# Shaping an antibody to the BAG domain of mouse BAG4

The antibody Fv in this study covers a mostly helical surface on the BAG domain of mouse BAG family molecular chaperone regulator 4. Leucines, a methionine and aromatic side chains lie among lysines and glutamates, with a connecting loop along one edge.

Target sequence: SIKKIIHVLEKVQFLEQEVEEFVGKKTDKAYWLLEEMLTKELLELDSVETGGQDSVRQARKEAVCKIQAILEKLEKKG

Starting design: VH: QVQLQESGPGLVKPSETLSLTCTVSGFSLKDFNLHWVRQAPGKGLEWLGVIDSFGRLYYNTPFTSRLTISVDTSKNQFSLKLSSVTAADTAVYYCARSSVTGIDHWGQGTLVTVSS VL: EIVLTQSPDFQSVTPKEKVTITCRASQSVSSYLHWYQQKPDQSPKLLIKHASILQSGIPSRFSGSGSGTDFTLTINSLEAEDAATYYCQQDSPLLDTFGQGTKLEIK

This is the structural model for those sequences.
């Protein structure tokens, strides 16, 4: 469970760099690919079983918030 | 460490099907776009097609009727099949990946010769 | 189909000199134009992404510029190891294309 969250965060860090470098419009392929890939990671987090562990629940919540912030940044750049 | 490695027969007879496999390590296939590119001897790079991280296929126009790209995530492999080959299909074939845009990692390439 | 035309096809250059290679697209690719280096008997290597973003591990003497249809790869103070063939590539629409290549040799 925690390993899945860590993998998501590693991928999200890579995608965050791509969003920072993004220049273009919402109709660009790179825009919708970034949006789709970030959304895919949100879905991965939704599938994480916490098993009642607060540390896993908190890590998942923080990861979700981070991805949502990145998606908002992408939206403003497009 | 990200690696991609092509494998398959180096010699294929005309009219038969060229079949190659790319075995990957250091990344999850489902997280990246997976490309095939070829280079005829002494010539430039020619993009063949891609399967994206959502399973969507995009083939370069001259190859739409002959090319099949597929993925086997359980084996960390993706594959190329090119049917009805001729001498014009003789080339070094590369598998490669991209995350969003730009092809950031390439296999070593494998020479496939089409000859009777 | 988007055609990428590189110029020149071939250039013989002296070490320490500045080298400029151009890539012209038949229609706009915005900034979705990438540059690769390929040495003999090797796989291509990504040098510059998105027209101007230098990739990790690539020497700072390489730079890229342009947007739309006209792009330039510059090697400032050429080194002997830079003898290679250079390709531009676009992935703006769904189908990618490569330029025909520019071969650099050292005099």
């Amino acid at each position: 469970s925690i390993k899945k969250i860590i993998h998501v965060l590693e991928k999200v860090q890579f995608l965050e760099q791509e969003v920072e470098e993004f220049v273009g419009k919402k109709t660009d392929k790179a825009y919708w690919l970034l949006e789709e890939m970030l959304t895919k990671e949100l879905l991965e987090l939704d599938s994480v079983e916490t098993g009642g562990q607060d540390s896993v629940r908190q890590a998942r919540k923080e990861a979700v918030c981070k991805i949502q912030a990145i998606l908002e940044k992408l939206e403003k750049k497009g | 460490q990200v690696q991609l490695q092509e494998s398959g027969p180096g010699l294929v007879k005309p009219s038969e099907t060229l079949s190659l496999t790319c075995t990957v390590s250091g990344f999850s296939l489902k997280d990246f776009n997976l490309h095939w590119v070829r280079q005829a001897p002494g010539k430039g790079l020619e993009w063949l097609g891609v399967i994206d991280s959502f399973g969507r296929l995009y083939y370069n126009t001259p190859f739409t009727s002959r090319l099949t790209i597929s993925v086997d995530t359980s084996k960390n492999q993706f594959s190329l099949k090119l049917s009805s080959v001729t001498a014009a299909d003789t080339a070094v074939y590369y598998c490669a990946r991209s995350s969003v845009t730009g092809i950031d990692h390439w296999g070593q390439g494998t020479l496939v010769t089409v000859s009777s | 189909e988007i055609v990428l035309t590189q110029s020149p096809d071939f250039q013989s250059v002296t070490p320490k000199e500045k080298v400029t290679i151009t890539c012209r697209a038949s229609q706009s690719v915005s900034s979705y134009l990438h540059w690769y280096q390929q040495k003999p008997d090797q796989s291509p290597k990504l040098l510059i992404k998105h027209a101007s973003i230098l990739q990790s591990g690539i020497p700072s003497r390489f730079s890229g510029s342009g947007s739309g249809t006209d792009f330039t790869l510059t090697i400032n103070s050429l080194e002997a190891e830079d003898a290679a063939t250079y390709y531009c590539q676009q992935d703006s629409p769904l189908l990618d294309t490569f330029g025909q290549g520019t071969k650099l040799e050292i005099k």

Numbering is sequential along each chain. All complexes are computer models, so structures and outcomes alike are predicted rather than measured. Each variant is built on, and compared with, the best design so far, called the baseline.

## The CDR loops across the helices

Variant 1 combines heavy-chain F54Q and V100L with light-chain Y32F, and comes out far behind in the prediction. In the baseline, heavy-chain F54 lies against target E36, M37 and K40, heavy-chain V100 against target E18, A30, L33 and L34, and light-chain Y32 hydrogen-bonds to target D28. The lost ring, added bulk or missing hydroxyl could each matter, but the variant cannot be placed reliably.

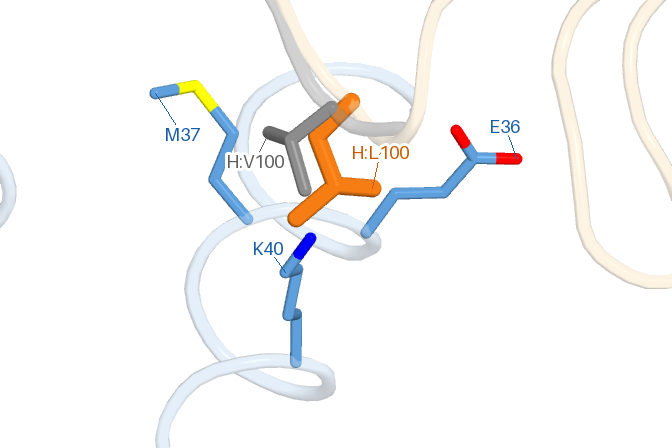
Heavy-chain V100L (old side chain gray, new orange) with target E36, M37 and K40 (blue), the old binder overlaid on the new pose. Only one of the repeated predictions is pictured each time, with dashes for its possible hydrogen bonds; the discussion ignores those that don't recur across predictions.

Variant 2 makes one CDR-L3 edit, light-chain D91E, whose predicted effect is strongly negative. The aspartate has a backbone hydrogen bond with target K29. Glutamate keeps the charge, so its extra length is the likely problem, although no dependable pose shows this.

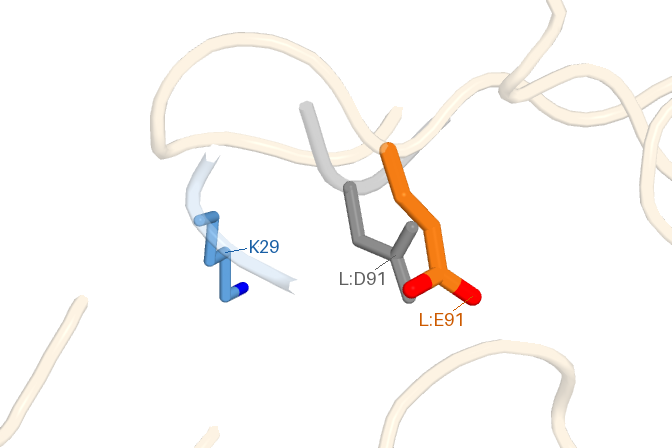
Light-chain D91E with target K29.

With heavy-chain D31A, Y58V and S99E, variant 3 falls far behind in the prediction. Heavy-chain D31 originally forms a salt bridge with target K11 and a hydrogen bond with target H7, while heavy-chain Y58 only grazes target W32. Heavy-chain S99 hydrogen-bonds to target E18, which might repel a glutamate. The new pose is too uncertain to interpret.

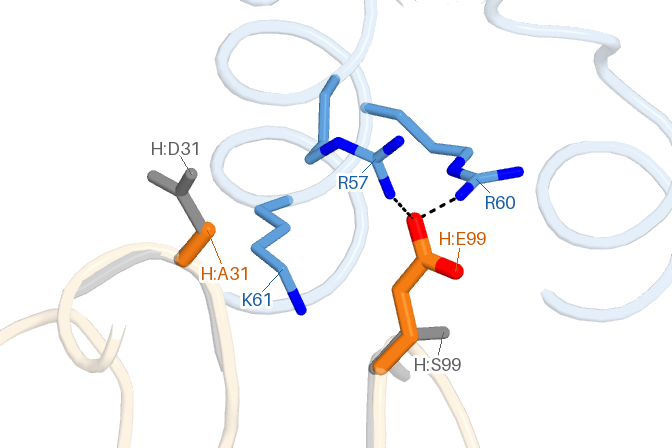
Heavy-chain D31A and S99E with target R57, R60 and K61, the old binder overlaid on the new pose.

Heavy-chain F54K alone gives variant 4 a large negative predicted effect. Lysine replaces the CDR-H2 ring that covers target M37 and may bring positive charge near target K40. No trustworthy pose emerges, but a need for nonpolar packing would fit variant 1 as well.

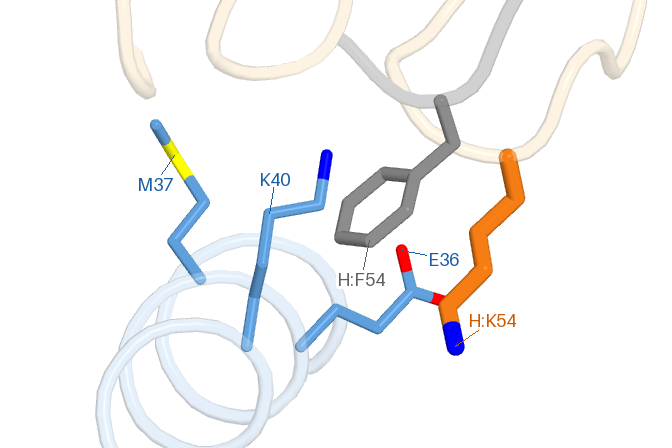
Heavy-chain F54K with target E36, M37 and K40.

Variant 5 carries light-chain K49Y, I53K and S92E, and lands far behind in the prediction. Respectively, the edits remove a framework salt bridge to target E18, replace a nonpolar contact with target E21, and add an acid near target K29. The pose is unresolved, as is each edit's share of the loss.

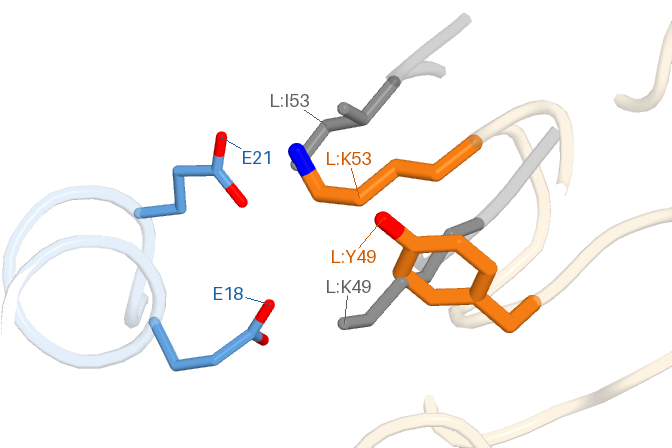
Light-chain I53K and K49Y with target E18 and E21.

For variant 6, heavy-chain N33Y, the predicted effect is strongly negative. The CDR-H1 asparagine hardly reaches target M37, yet its replacement leaves no convincing pose. There may be too little room for a ring.

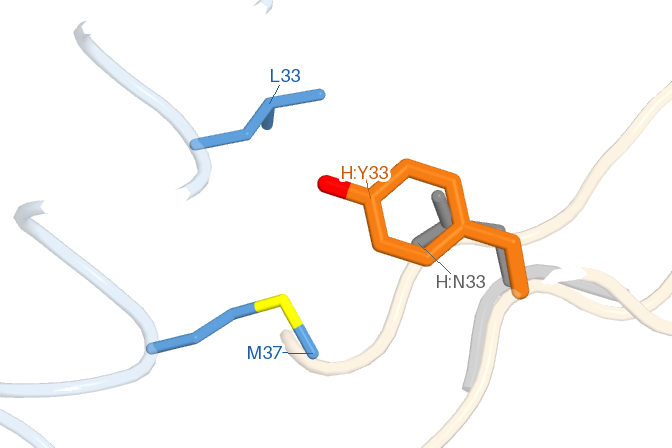
Heavy-chain N33Y with target L33 and M37.

## The light chain and the charged patches

Variant 7, light-chain P93G, comes out far ahead in the prediction and becomes the baseline. The backbone hydrogen bond with target K29 persists. Elsewhere, heavy-chain F32 now meets target F14, while heavy-chain D31 loses its backbone bond with target K11. The local contact does not explain the gain; removing proline's constraint may let CDR-L3 settle more comfortably.

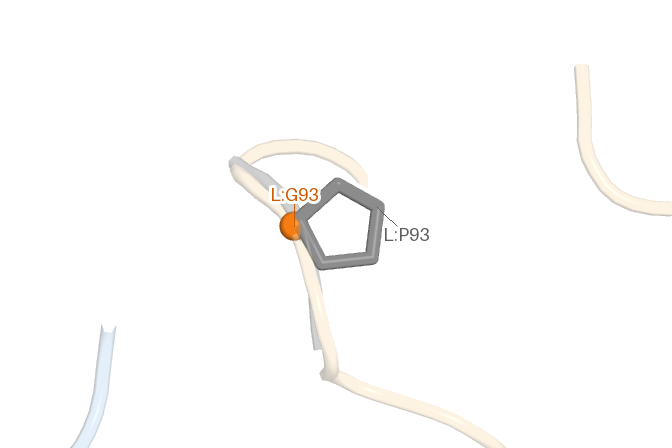
Light-chain P93G, with no target residue near enough to draw.

Heavy-chain N33W and R56L, together with light-chain K49A, put variant 8 far behind in the prediction. Salt bridges vanish between heavy-chain R56 and target E36, and between light-chain K49 and target E18 and E21. The binder adopts a different pose, with the tryptophan against target H7, E10, K11 and F14. Crowding by a ring would fit here too.

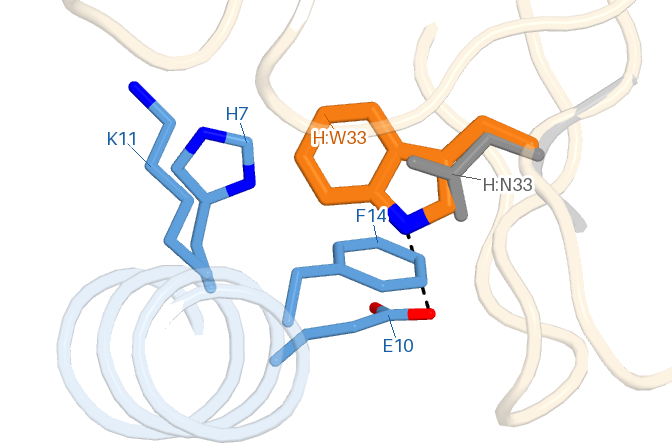
Heavy-chain N33W with target H7, E10, K11 and F14, the old binder overlaid on the new pose.

Variant 9 pairs light-chain K49R and H50V; the predicted effect is roughly neutral, and the baseline stands. Arginine preserves the salt bridges to target E18 and E21, suggesting that either positive side chain serves. Valine gives up the histidine's hydrogen bond to the backbone of target V23.

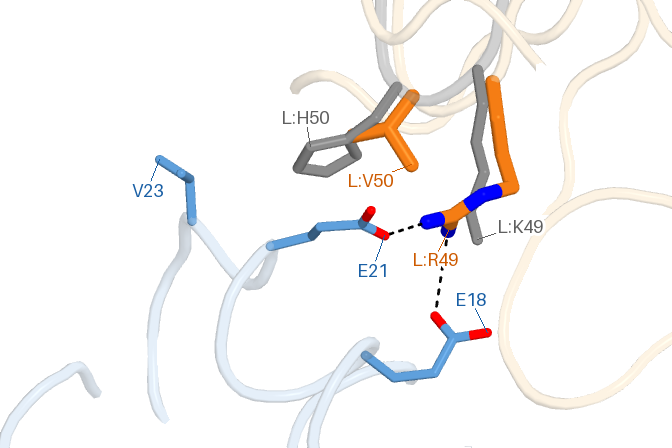
Light-chain K49R and H50V with target E18, E21 and V23.

## The nonpolar patches on the helices

Variant 10 brings together heavy-chain S53T and S99L and light-chain I53L, and comes out ahead in the prediction. All three carry forward. In CDR-H3, heavy-chain L99 trades a hydrogen bond to target E18 for packing across target F14, L15 and E18, plausibly burying more nonpolar surface. Heavy-chain T53 meets target M37 and gains a backbone bond with target K40, while light-chain L53 stays against target E21. No single edit can take the credit.

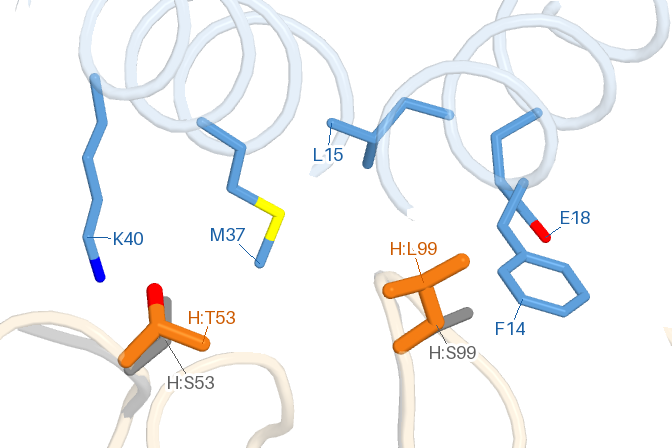
Heavy-chain S99L and S53T with target F14, L15, E18, M37 and K40.

In variant 11, heavy-chain K30W and R56H with light-chain G93D have a strongly negative predicted effect. Heavy-chain position 30 loses its backbone bond with target K40, and the histidine fails to replace arginine's salt bridge to target E36. Light-chain D93 keeps the backbone bond with target K29, though it may carry other costs.

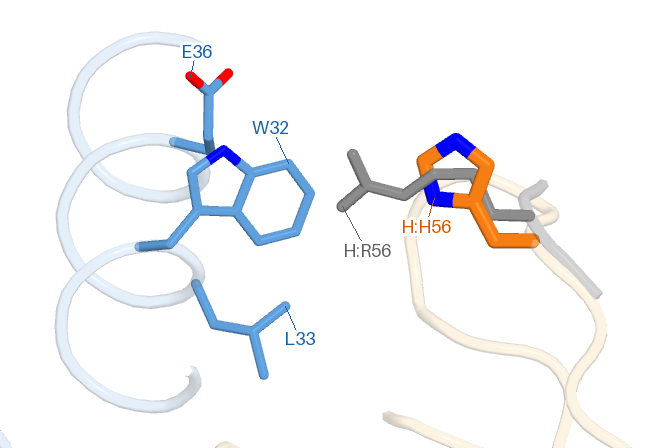
Heavy-chain R56H with target W32, L33 and E36.

Light-chain L94W leaves variant 12 about level in the prediction and is not kept. Packing at this position moves from target W32 to target K29 and L33, while heavy-chain F54 loses target M37. The larger side chain seems merely to exchange contacts.

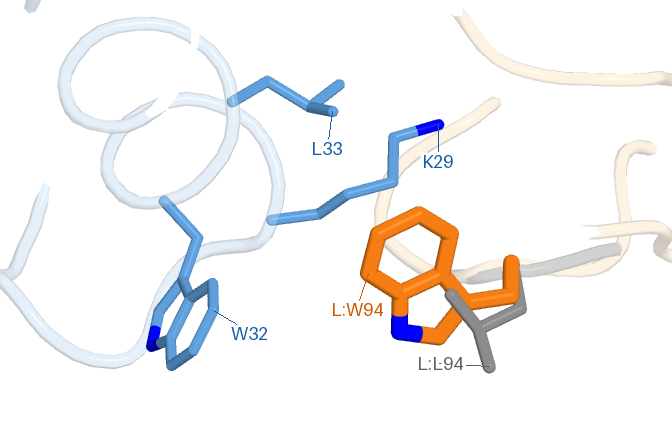
Light-chain L94W with target K29, W32 and L33.

Variant 13, with heavy-chain T53A and light-chain S92H, has a positive predicted effect and becomes the baseline. The alanine only brushes target M37 and K40, and the histidine only skims target D28 and K29, so direct contacts explain little. Heavy-chain D31, however, gains a salt bridge to target K40, perhaps because the smaller alanine leaves that lysine room to move.

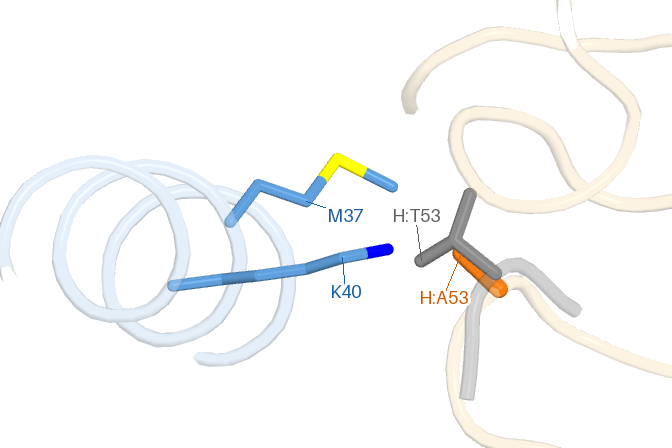
Heavy-chain T53A with target M37 and K40.

## The polar rim and the target loop

Variant 14 combines heavy-chain D31I with light-chain H50S and L94W, and comes out behind in the prediction. Isoleucine rests against target K11 and L15 but cannot make aspartate's salt bridges to target K11 and K40. The serine loses contact with target V23, the tryptophan again meets target K29 and L33, and light-chain D96 loses its bridge to target K29. Lost charge pairing may outweigh the new packing.

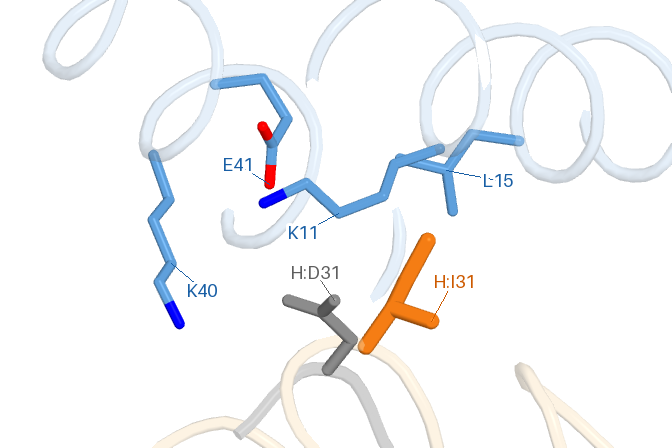
Heavy-chain D31I with target K11, L15, K40 and E41.

For variant 15, heavy-chain D31Y with light-chain H50L and G93D, the predicted effect is strongly negative. Tyrosine touches target K11 and K40 and hydrogen-bonds to the former, but both salt bridges are gone. Light-chain position 50 switches from target V23 to E21, and light-chain D93 retains its backbone bond. The missing heavy-chain acid is again a plausible cause, though not an isolated one.

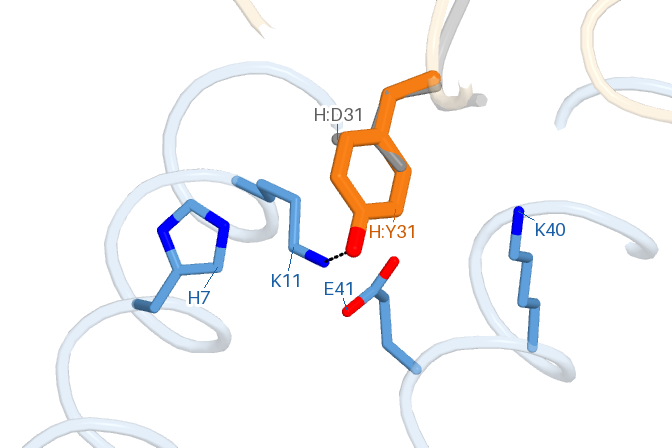
Heavy-chain D31Y with target H7, K11, K40 and E41.

Light-chain S30H and L53R leave variant 16 far behind in the prediction. The histidine hydrogen-bonds to the backbone of target V23, and the arginine pairs with target E21. Meanwhile, heavy-chain L99 and V100 lose packing with target E18 and A30 respectively, and light-chain Y32 loses its bond to target D28. Attractive new contacts apparently come at the expense of established ones.

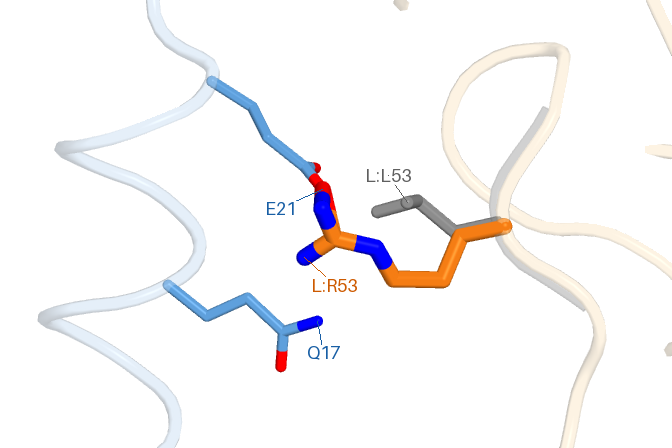
Light-chain L53R with target Q17 and E21, the old binder overlaid on the new pose.

Variant 17, light-chain Y32W and G93Y, comes out about even in the prediction and is not adopted. Tryptophan preserves the hydrogen bond to target D28 and also reaches target F22, while the new tyrosine keeps the backbone bond with target K29. Losses elsewhere, including the bridge from heavy-chain D31 to target K40, may offset the gains.

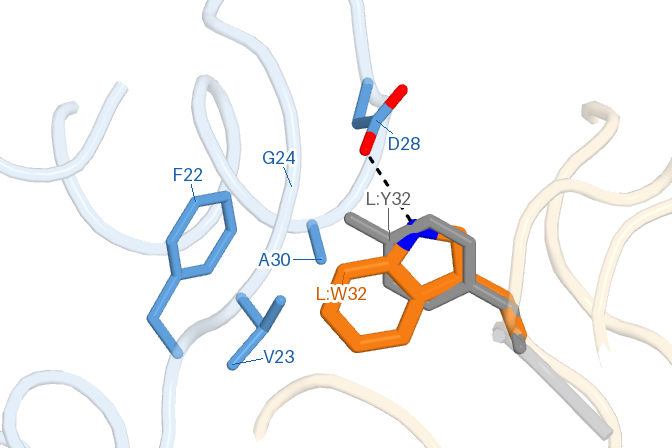
Light-chain Y32W with target F22, V23, G24, D28 and A30.

## The whole interface

Variant 13 is the best overall, far ahead of the start in the prediction. Relative to the start, it carries heavy-chain S53A and S99L and light-chain I53L, S92H and P93G.

Final design: VH: QVQLQESGPGLVKPSETLSLTCTVSGFSLKDFNLHWVRQAPGKGLEWLGVIDAFGRLYYNTPFTSRLTISVDTSKNQFSLKLSSVTAADTAVYYCARSLVTGIDHWGQGTLVTVSS VL: EIVLTQSPDFQSVTPKEKVTITCRASQSVSSYLHWYQQKPDQSPKLLIKHASLLQSGIPSRFSGSGSGTDFTLTINSLEAEDAATYYCQQDHGLLDTFGQGTKLEIK

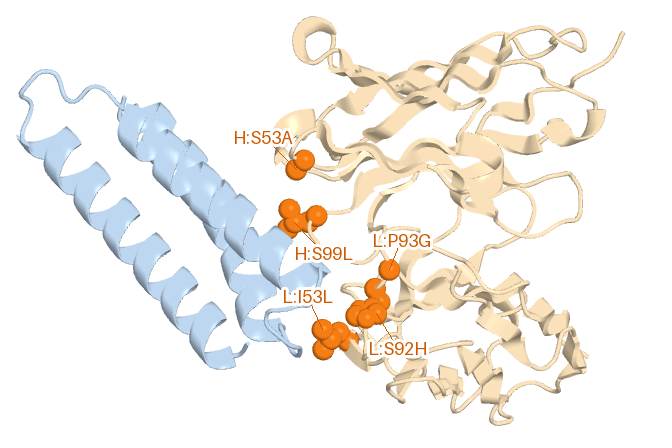
The final complex, with the target pale blue, the binder pale orange and side chains that differ from the start as orange spheres.

The predictions favor nonpolar packing on the helices: heavy-chain F54 over target M37, heavy-chain L99 over target F14 and L15, and heavy-chain V100 over target A30 and L34. Around these they favor complementary charges, with heavy-chain D31 facing target K11 and K40, heavy-chain R56 facing target E36, light-chain D96 facing target K29, and lysine or arginine at light-chain position 49 facing target E18 and E21. An aromatic hydrogen-bond donor at light-chain position 32 suits target D28. Most of these preferences are inferred from combined edits or retained contacts.

Single edits give the clearest guidance. The predictions favor glycine over proline at light-chain position 93, and disfavor lengthening light-chain D91, putting a ring at heavy-chain position 33, or replacing heavy-chain F54 with lysine.